The target is the lipoyl(octanoyl) transferase LipB from Buchnera aphidicola.

Target sequence: MNIIVRHLGLFPWSVTAAQMEKFTKNRNKNTIDELWLVEHYPIFTYGVSENSYSMPNIKNIPVVPSSRGGKITYHGPGQLIIYFLLDLRRKNIRFYELVKKIEIVIIHLLKDLKISSHLINGWPGVYVKKKKFVPWVFG

Starting minibinder: MSRRRLKHIRIDIDADDPDRTGEISALFETPDGRLEERSLRFHTEDLPPALVEILARAKDESSVFNVEVIIRRR

Predicted structure:
Amino acid sequence: MNIIVRHLGLFPWSVTAAQMEKFTKNRNKNTIDELWLVEHYPIFTYGVSENSYSMPNIKNIPVVPSSRGGKITYHGPGQLIIYFLLDLRRKNIRFYELVKKIEIVIIHLLKDLKISSHLINGWPGVYVKKKKFVPWVFG
Amino acid sequence: MSRRRLKHIRIDIDADDPDRTGEISALFETPDGRLEERSLRFHTEDLPPALVEILARAKDESSVFNVEVIIRRR
Repeated sequence: MNIIVRHLGLFPWSVTAAQMEKFTKNRNKNTIDELWLVEHYPIFTYGVSENSYSMPNIKNIPVVPSSRGGKITYHGPGQLIIYFLLDLRRKNIRFYELVKKIEIVIIHLLKDLKISSHLINGWPGVYVKKKKFVPWVFG
Repeated sequence: MSRRRLKHIRIDIDADDPDRTGEISALFETPDGRLEERSLRFHTEDLPPALVEILARAKDESSVFNVEVIIRRR
């Protein structure tokens, strides 16, 4: 399986969101899936289903809507975010194959970030499922 | 009987959590354009069955979507 890995580093959330939307809108059957590794400048995002609960009001930290689900979330430096930009139509992939791909990428990233080996060992189902078939998803 | 289209999946993992837990949530769009969210907490060893449970609600042929994985560290 081929996937393009992009290391964005510390990058604005709003620009990232706009670029992902553009990528998704413009992709076709020949567009290779991508995985973006990014950290954002400080920002609060809230999901589309978030009700008008008390929003944070911290000076110089924006609060913006997103197209995701979930509750209000803080992002900032030191928090690694992985975006998978996937098109399952051309791959004829079942749900369990998608799960396997996500697991493999997460394991590789946790290992590359040198996160504790007991966290890696704490994912026994993922580790067992990937033995001998780890794809070269980074390059 | 309504079909739901998967719009987004979020997986939030605290790499330093001694209890080894995370949260997975999925956003679905109903045929009338309303948005529905489902979420569950999981132990990291149970990520595969948690993903299968969330994805089982995506019965439509929506196949273009984003997955966001957040890995928090101290």

All structures here are computed, so every binding effect is a prediction rather than a measurement.

The first trial is S62G, at a binder loop serine with no stable target contact. Predicted engagement improves, making this variant the running best. Gly62 only grazes the target's Leu88 and Arg89, but binder Leu47 and Ile71 now reach target Ile106 and Leu113, respectively. Glycine's flexibility may let the binder settle more closely.

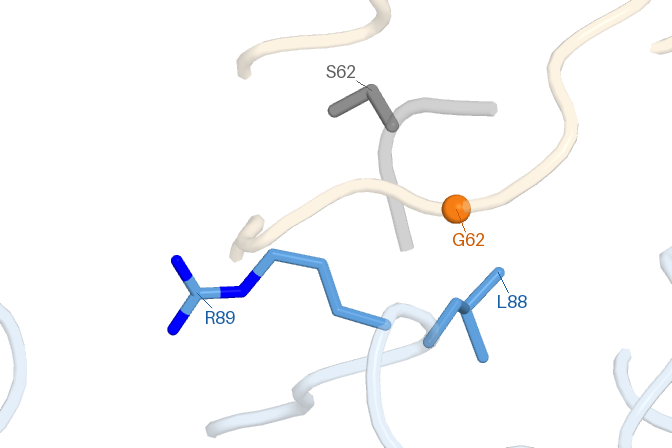
S62G near target Leu88 and Arg89, with the old binder overlaid on the new pose, the old residue gray, the new one orange and target residues blue. Only one of the repeated predictions is pictured each time, with dashes for its possible hydrogen bonds; only those that persist from model to model count as bonds in the text.

Next comes V52L/L55M/V64D. On the binder's helix, Val52 and Leu55 brush the target's Phe95/Val99 patch, while loop residue Val64 rests against target Asp87 and Arg89. The modeled grip tightens, and all three mutations carry forward. Leu52 settles against target Tyr96 and Val99, Met55 covers Phe95 and Val99, and Asp64 forms a salt bridge to Arg89 despite the like-charged Asp87 nearby. Longer hydrophobic reach and charge pairing could both contribute.

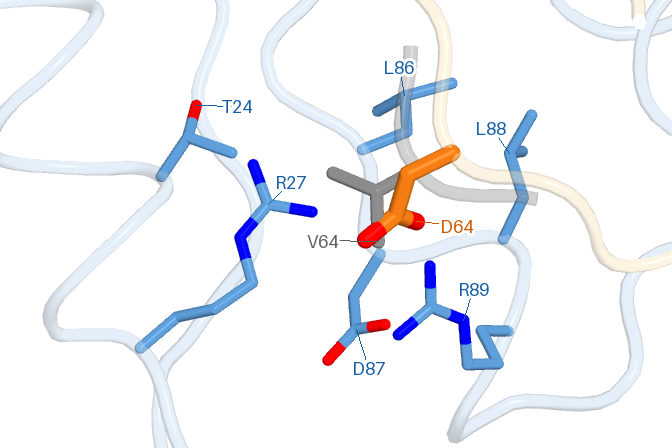
V64D with target residues including Arg27, Asp87 and Arg89.

L52A/D60N/R72A replaces the leucine on target Tyr96 and Val99, an aspartate skimming target Phe95, and an arginine hydrogen-bonded to target Gln79. Against the running best, the predicted hold is far looser. Both alanines make only faint contact, and Asn60 makes none that persists. Lost packing is a likely cause, though no single mutation can be blamed.

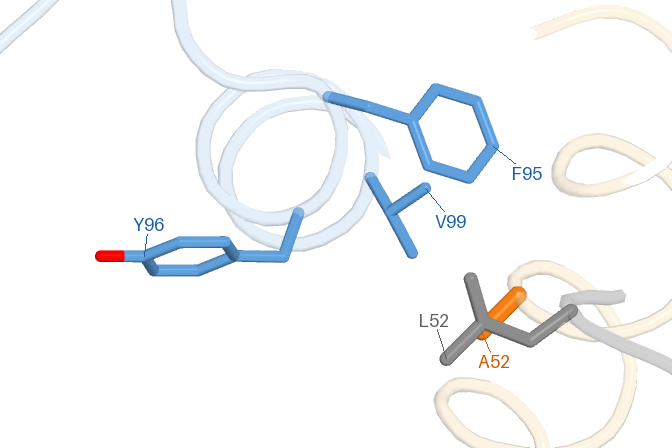
L52A beside target Phe95, Tyr96 and Val99.

R73M changes an arginine near the binder's C-terminus that leans on target Leu113. It is expected to lower affinity sharply. Met73 keeps that contact and adds a backbone hydrogen bond to target Gly78, so the local contacts don't explain the drop. Farther away, binder Ile13 loses target Ile106, and binder Phe65 loses target Phe95.

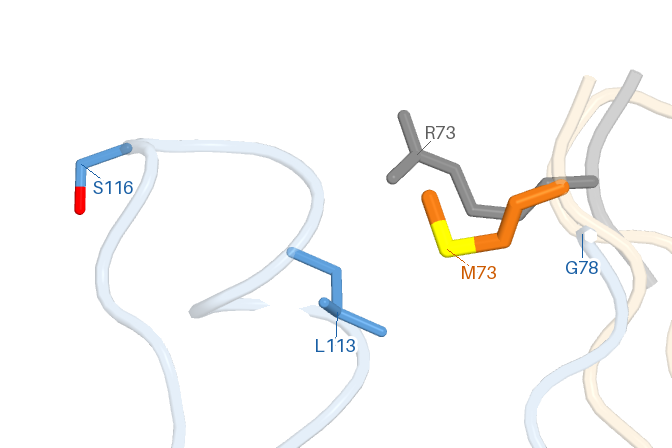
R73M with target Gly78, Leu113 and Ser116.

V67I sits in the binder's fourth strand, where Val67 pairs its backbone with target Phe84 and nestles against Phe84 and Ile102. On its own, it appears to strongly disfavor binding in the model. Ile67 retains these contacts, but binder Leu51 separates from target Ile102, and binder Phe65 from target Phe95 and Leu98. In a snug site, even one extra carbon may displace the neighbors.

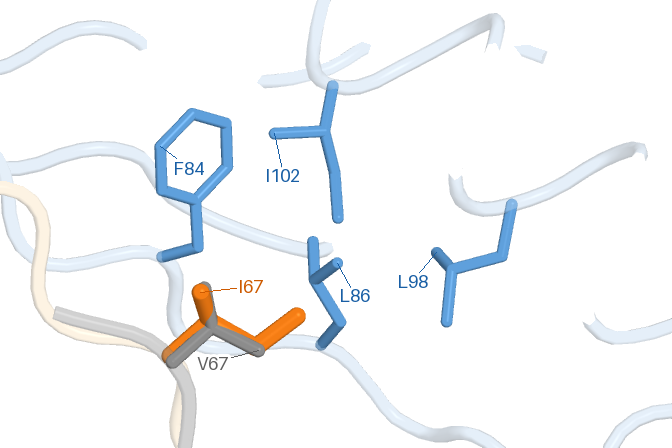
V67I among target Phe84, Leu86, Leu98 and Ile102.

F28Y/S63V/V67I combines that strand mutation with changes at binder Phe28, which has no regular target partner, and Ser63, which grazes target Leu88. Computed engagement falls relative to the running best. Tyr28 stays out of contact, Val63 touches only lightly, and Phe65 again leaves target Phe95 and Leu98, consistent with crowding by the isoleucine.

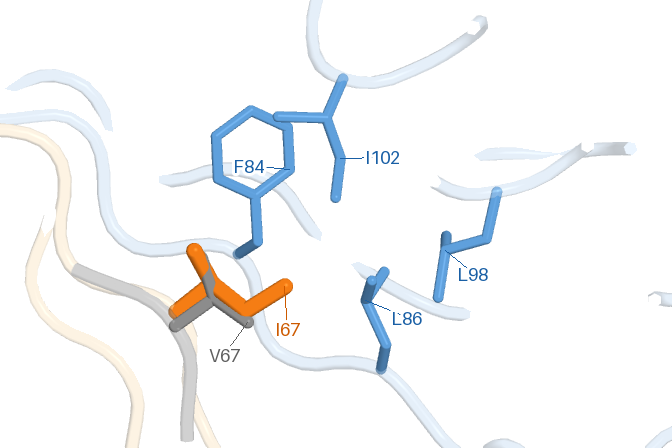
V67I in the triple mutant, with target Phe84, Leu86, Leu98 and Ile102.

D64I swaps out the aspartate salt-bridged to target Arg89. The predicted grip loosens. Ile64 lies against target Arg27, Asp87 and Arg89, and its loop gains backbone hydrogen bonds, but a hydrocarbon side chain probably suits this charged patch less well.

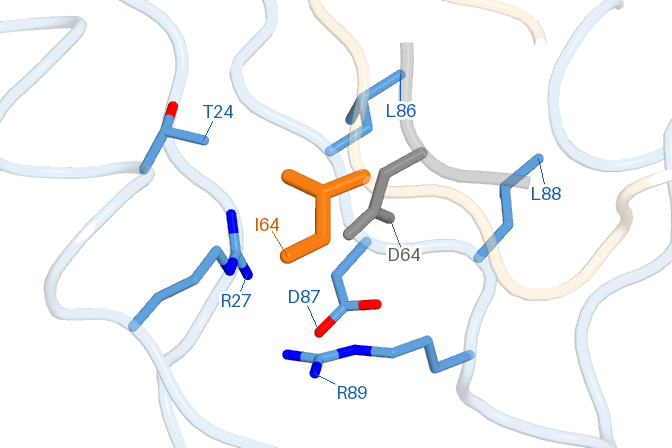
D64I with target residues including Arg27, Asp87 and Arg89.

H8Y/M55A/D64E alters the histidine against target Arg68, the methionine over target Phe95 and Val99, and the aspartate paired with target Arg89. The modeled hold is much weaker than the running best's. Tyr8 keeps its partner, and Glu64 bridges to both Arg27 and Arg89 on the target. However, the binder's helix loses contacts with target Val99 and Ile102, suggesting that added charge pairing cannot replace hydrophobic packing.

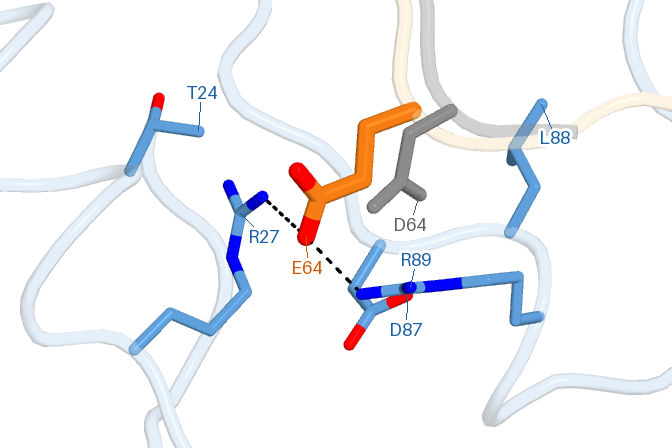
D64E with target residues including Thr24, Arg27 and Arg89.

T44L/D60E changes two binder loop residues: Thr44, with no lasting target contact, and Asp60, at the fringe of target Phe95. The pair is expected to raise affinity and joins the running best. Leu44 only skims target Leu119, whereas Glu60 forms a salt bridge with target Arg94 and a hydrogen bond to the backbone of Phe95. Glutamate's extra reach is a plausible reason, although it is not tested alone.

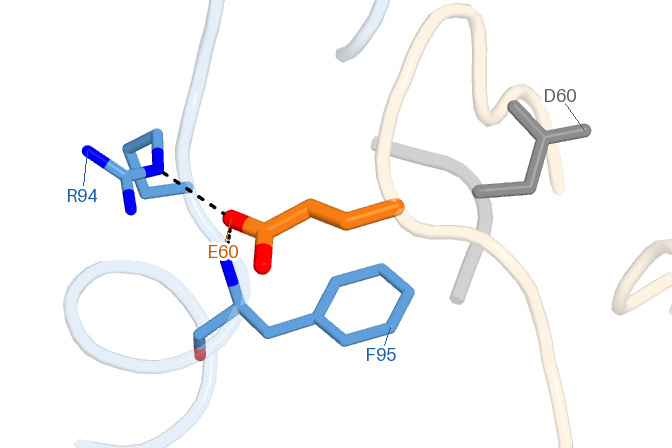
D60E beside target Arg94 and Phe95.

R73Y acts on an arginine that now makes only glancing contact with target Gly78 and Leu113. Taken alone, it appears to favor binding in the model, and it is kept. Tyr73 hydrogen-bonds to target Glu39, pairs its backbone with Gly78, and fits against Gln79, Leu80 and Leu113. Elsewhere, binder Asp64 loses its salt bridge to target Arg89. Since methionine made the same backbone bond, tyrosine's broad ring and hydroxyl probably make the difference.

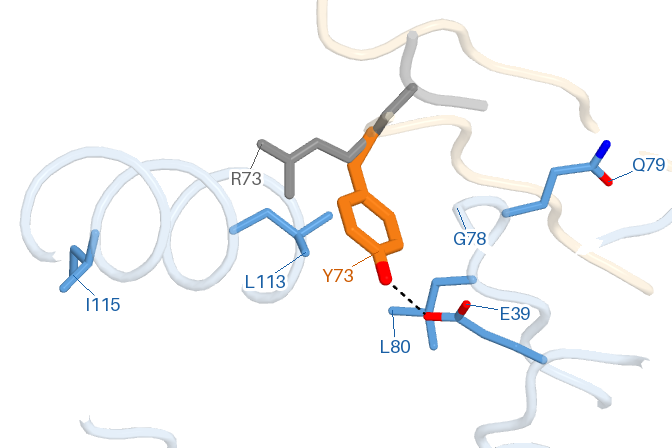
R73Y with target residues including Glu39, Gly78, Gln79, Leu80 and Leu113.

M55V replaces the helix methionine spanning target Phe95 and Val99. Predicted engagement is reduced relative to the running best. Val55 reaches only the phenylalanine, and a short, beta-branched side chain is likely a poorer fit for both this gap and the helix.

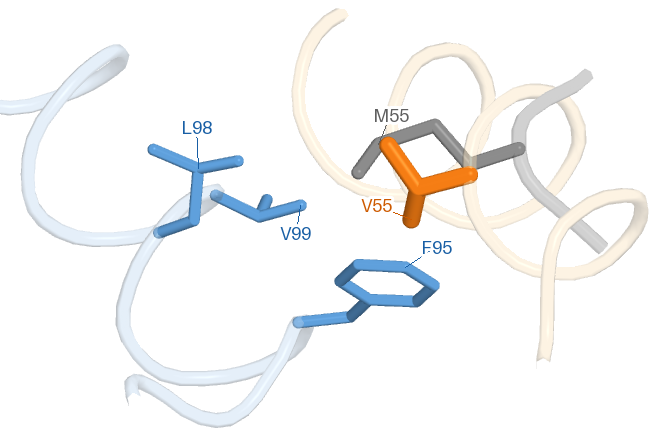
M55V facing target Phe95, Leu98 and Val99.

P48I/V67I/V69R changes a helix proline resting on target Val99 and Glu103, plus the strand valines paired with target Phe84 and Ile82. The computed grip slackens greatly. The binder shifts, with Ile48 meeting target Glu103 and Ile106, and neither strand position stays in contact. Pushing a charged arginine into a hydrophobic surface could disrupt the pairing, though the other mutations may share the blame.

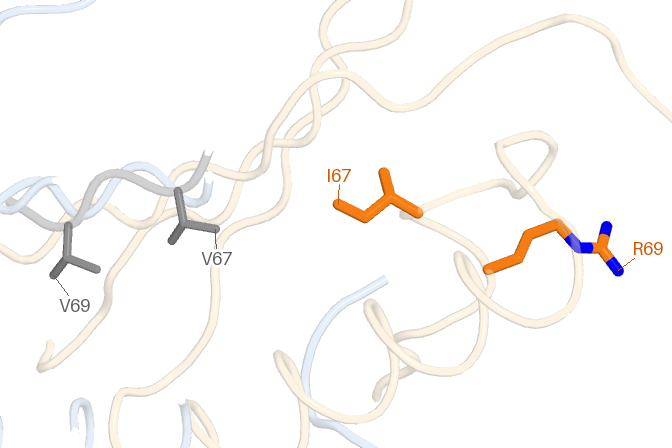
V69R and V67I, with the old binder overlaid on the new pose and no target residue near enough to draw.

In I11Y/K59N/E60H, the original isoleucine contacts target Ile106, the lysine brushes target Phe95, and the glutamate engages target Arg94 and Phe95. Judged against the running best, the predicted hold is far looser. Tyr11 keeps its partner, Asn59 loses contact, and His60 retains only packing with target Phe95. Losing glutamate's polar contacts may matter, as may the added bulk at binder position 11.

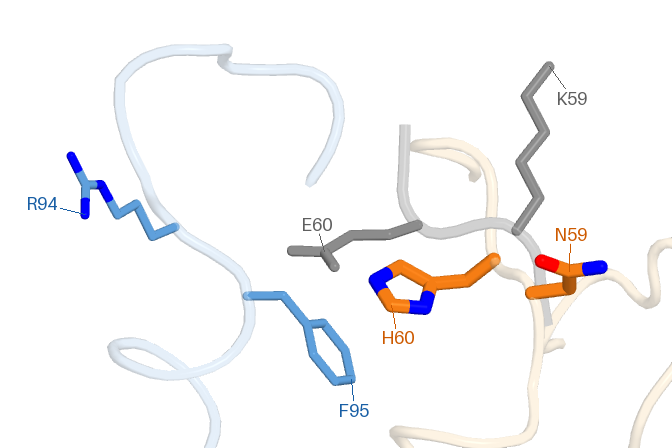
E60H and K59N beside target Arg94 and Phe95.

I13R/E37Q replaces an isoleucine lying against target Ile106 and a glutamate hydrogen-bonded to the backbone of target Gly70. Affinity is expected to fall steeply. The binder cannot be placed reliably, so its new contacts are unknown. Burying a charge beside the target's isoleucine is one possible cause.

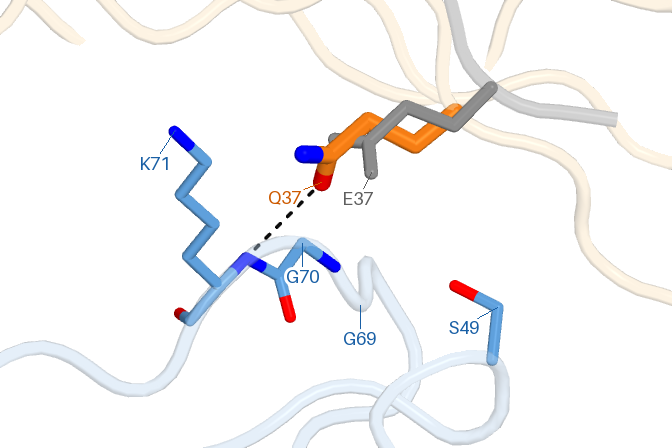
E37Q with target Ser49, Gly69, Gly70 and Lys71.

S63L/V67Y/Y73R alters the serine now touching target Phe95, the valine on target Phe84 and Ile102, and the tyrosine bonded to target Glu39. Together, the mutations are predicted to strongly disfavor binding. Again, no trustworthy arrangement emerges. Earlier single mutations suggest two liabilities in the binder: crowding at position 67 and the loss of Tyr73.

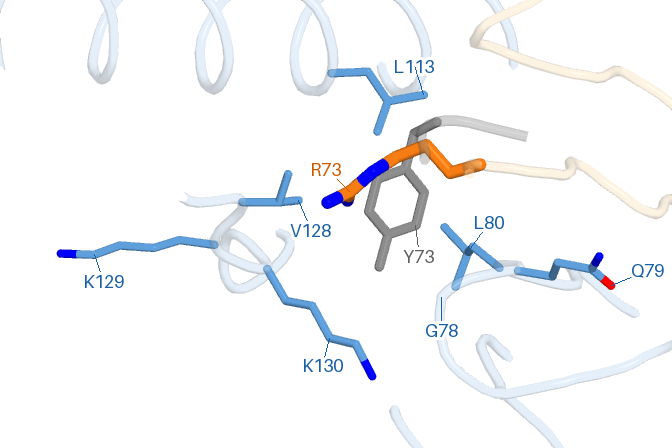
Y73R with target residues including Gly78, Gln79, Leu80 and Leu113.

L44M/M55L/V69M changes a leucine grazing target Leu110, the methionine over target Phe95 and Val99, and a valine seated among target Ile82, Phe84 and Ile106. Modeled engagement drops far below the running best's. Met44 and Met69 preserve their predecessors' contacts, while Leu55 loses target Val99. Shorter reach from the helix and extra bulk on the strand may both play a part.

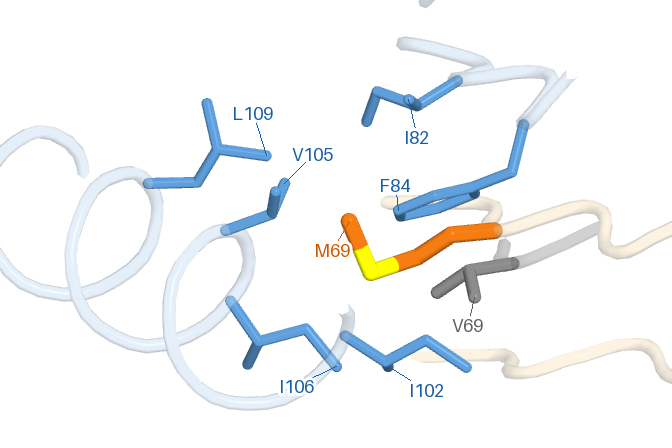
V69M with target residues including Ile82, Phe84 and Ile106.

L51W replaces a helix leucine tucked against target Val99 and Ile102. The predicted grip weakens. Trp51 keeps both partners and adds target Phe95, but binder Met55 loses target Phe95 and Val99, and binder Leu52 also loses that valine. The large ring seems to gain contact at its neighbors' expense.

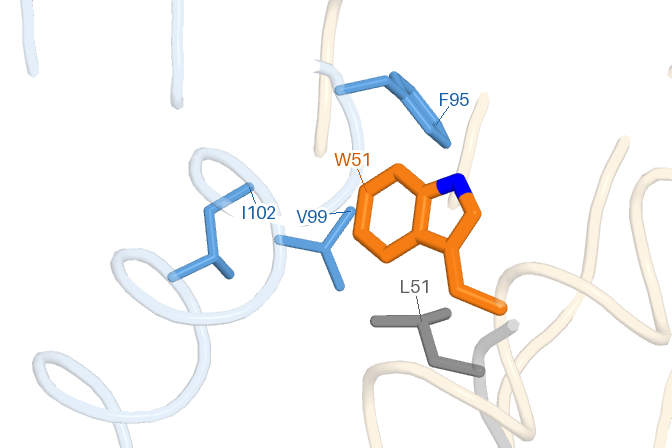
L51W against target Phe95, Val99 and Ile102.

The best design overall carries T44L/V52L/L55M/D60E/S62G/V64D/R73Y and is predicted to bind far better than the start.

Final sequence: MSRRRLKHIRIDIDADDPDRTGEISALFETPDGRLEERSLRFHLEDLPPALLEIMARAKEEGSDFNVEVIIRYR

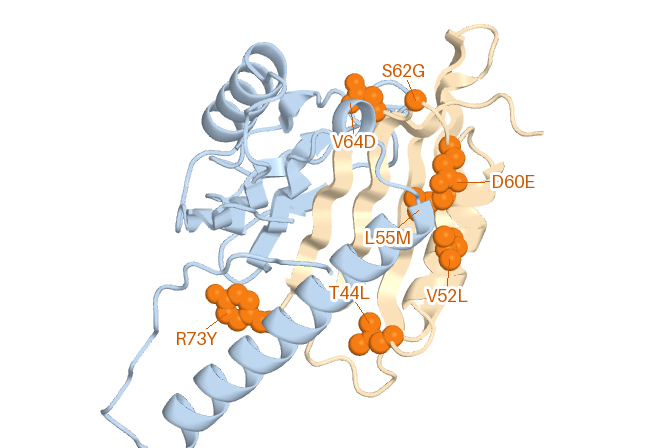
The final complex, with the target pale blue, the binder pale orange and side chains that differ from the start as orange spheres.

Against LipB, the predictions favor a binder strand that pairs with the target's own. Binder Val67, Val69 and Ile71 make backbone hydrogen bonds to target Phe84, Ile82 and Leu80, respectively, while their compact hydrophobic side chains meet the adjoining target helix. Valine is preferred even over isoleucine at position 67. Just past the strand, position 73 favors tyrosine over arginine or methionine, probably because it combines broad packing with a hydrogen bond to target Glu39.

On the binder's helix, the favored set is Leu51, Leu52 and a long, flexible Met55, which together cover target Phe95, Tyr96, Val99 and Ile102. The following loop does best with glutamate at 60 near target Arg94, glycine at 62 and aspartate at 64, although the acidic residues' salt bridges do not persist in the final model. Binder Phe65 adds an aromatic ring against target Leu88, Phe95 and Leu98, and binder Ile11 and Ile13 cover target Ile106.

The predictions argue against extra bulk at binder positions 51 and 67, a shorter side chain at 55, and a hydrophobic one at 64. Less certainly, because those mutations came in combinations, they also discourage a charge at the hydrophobic positions 13 and 69.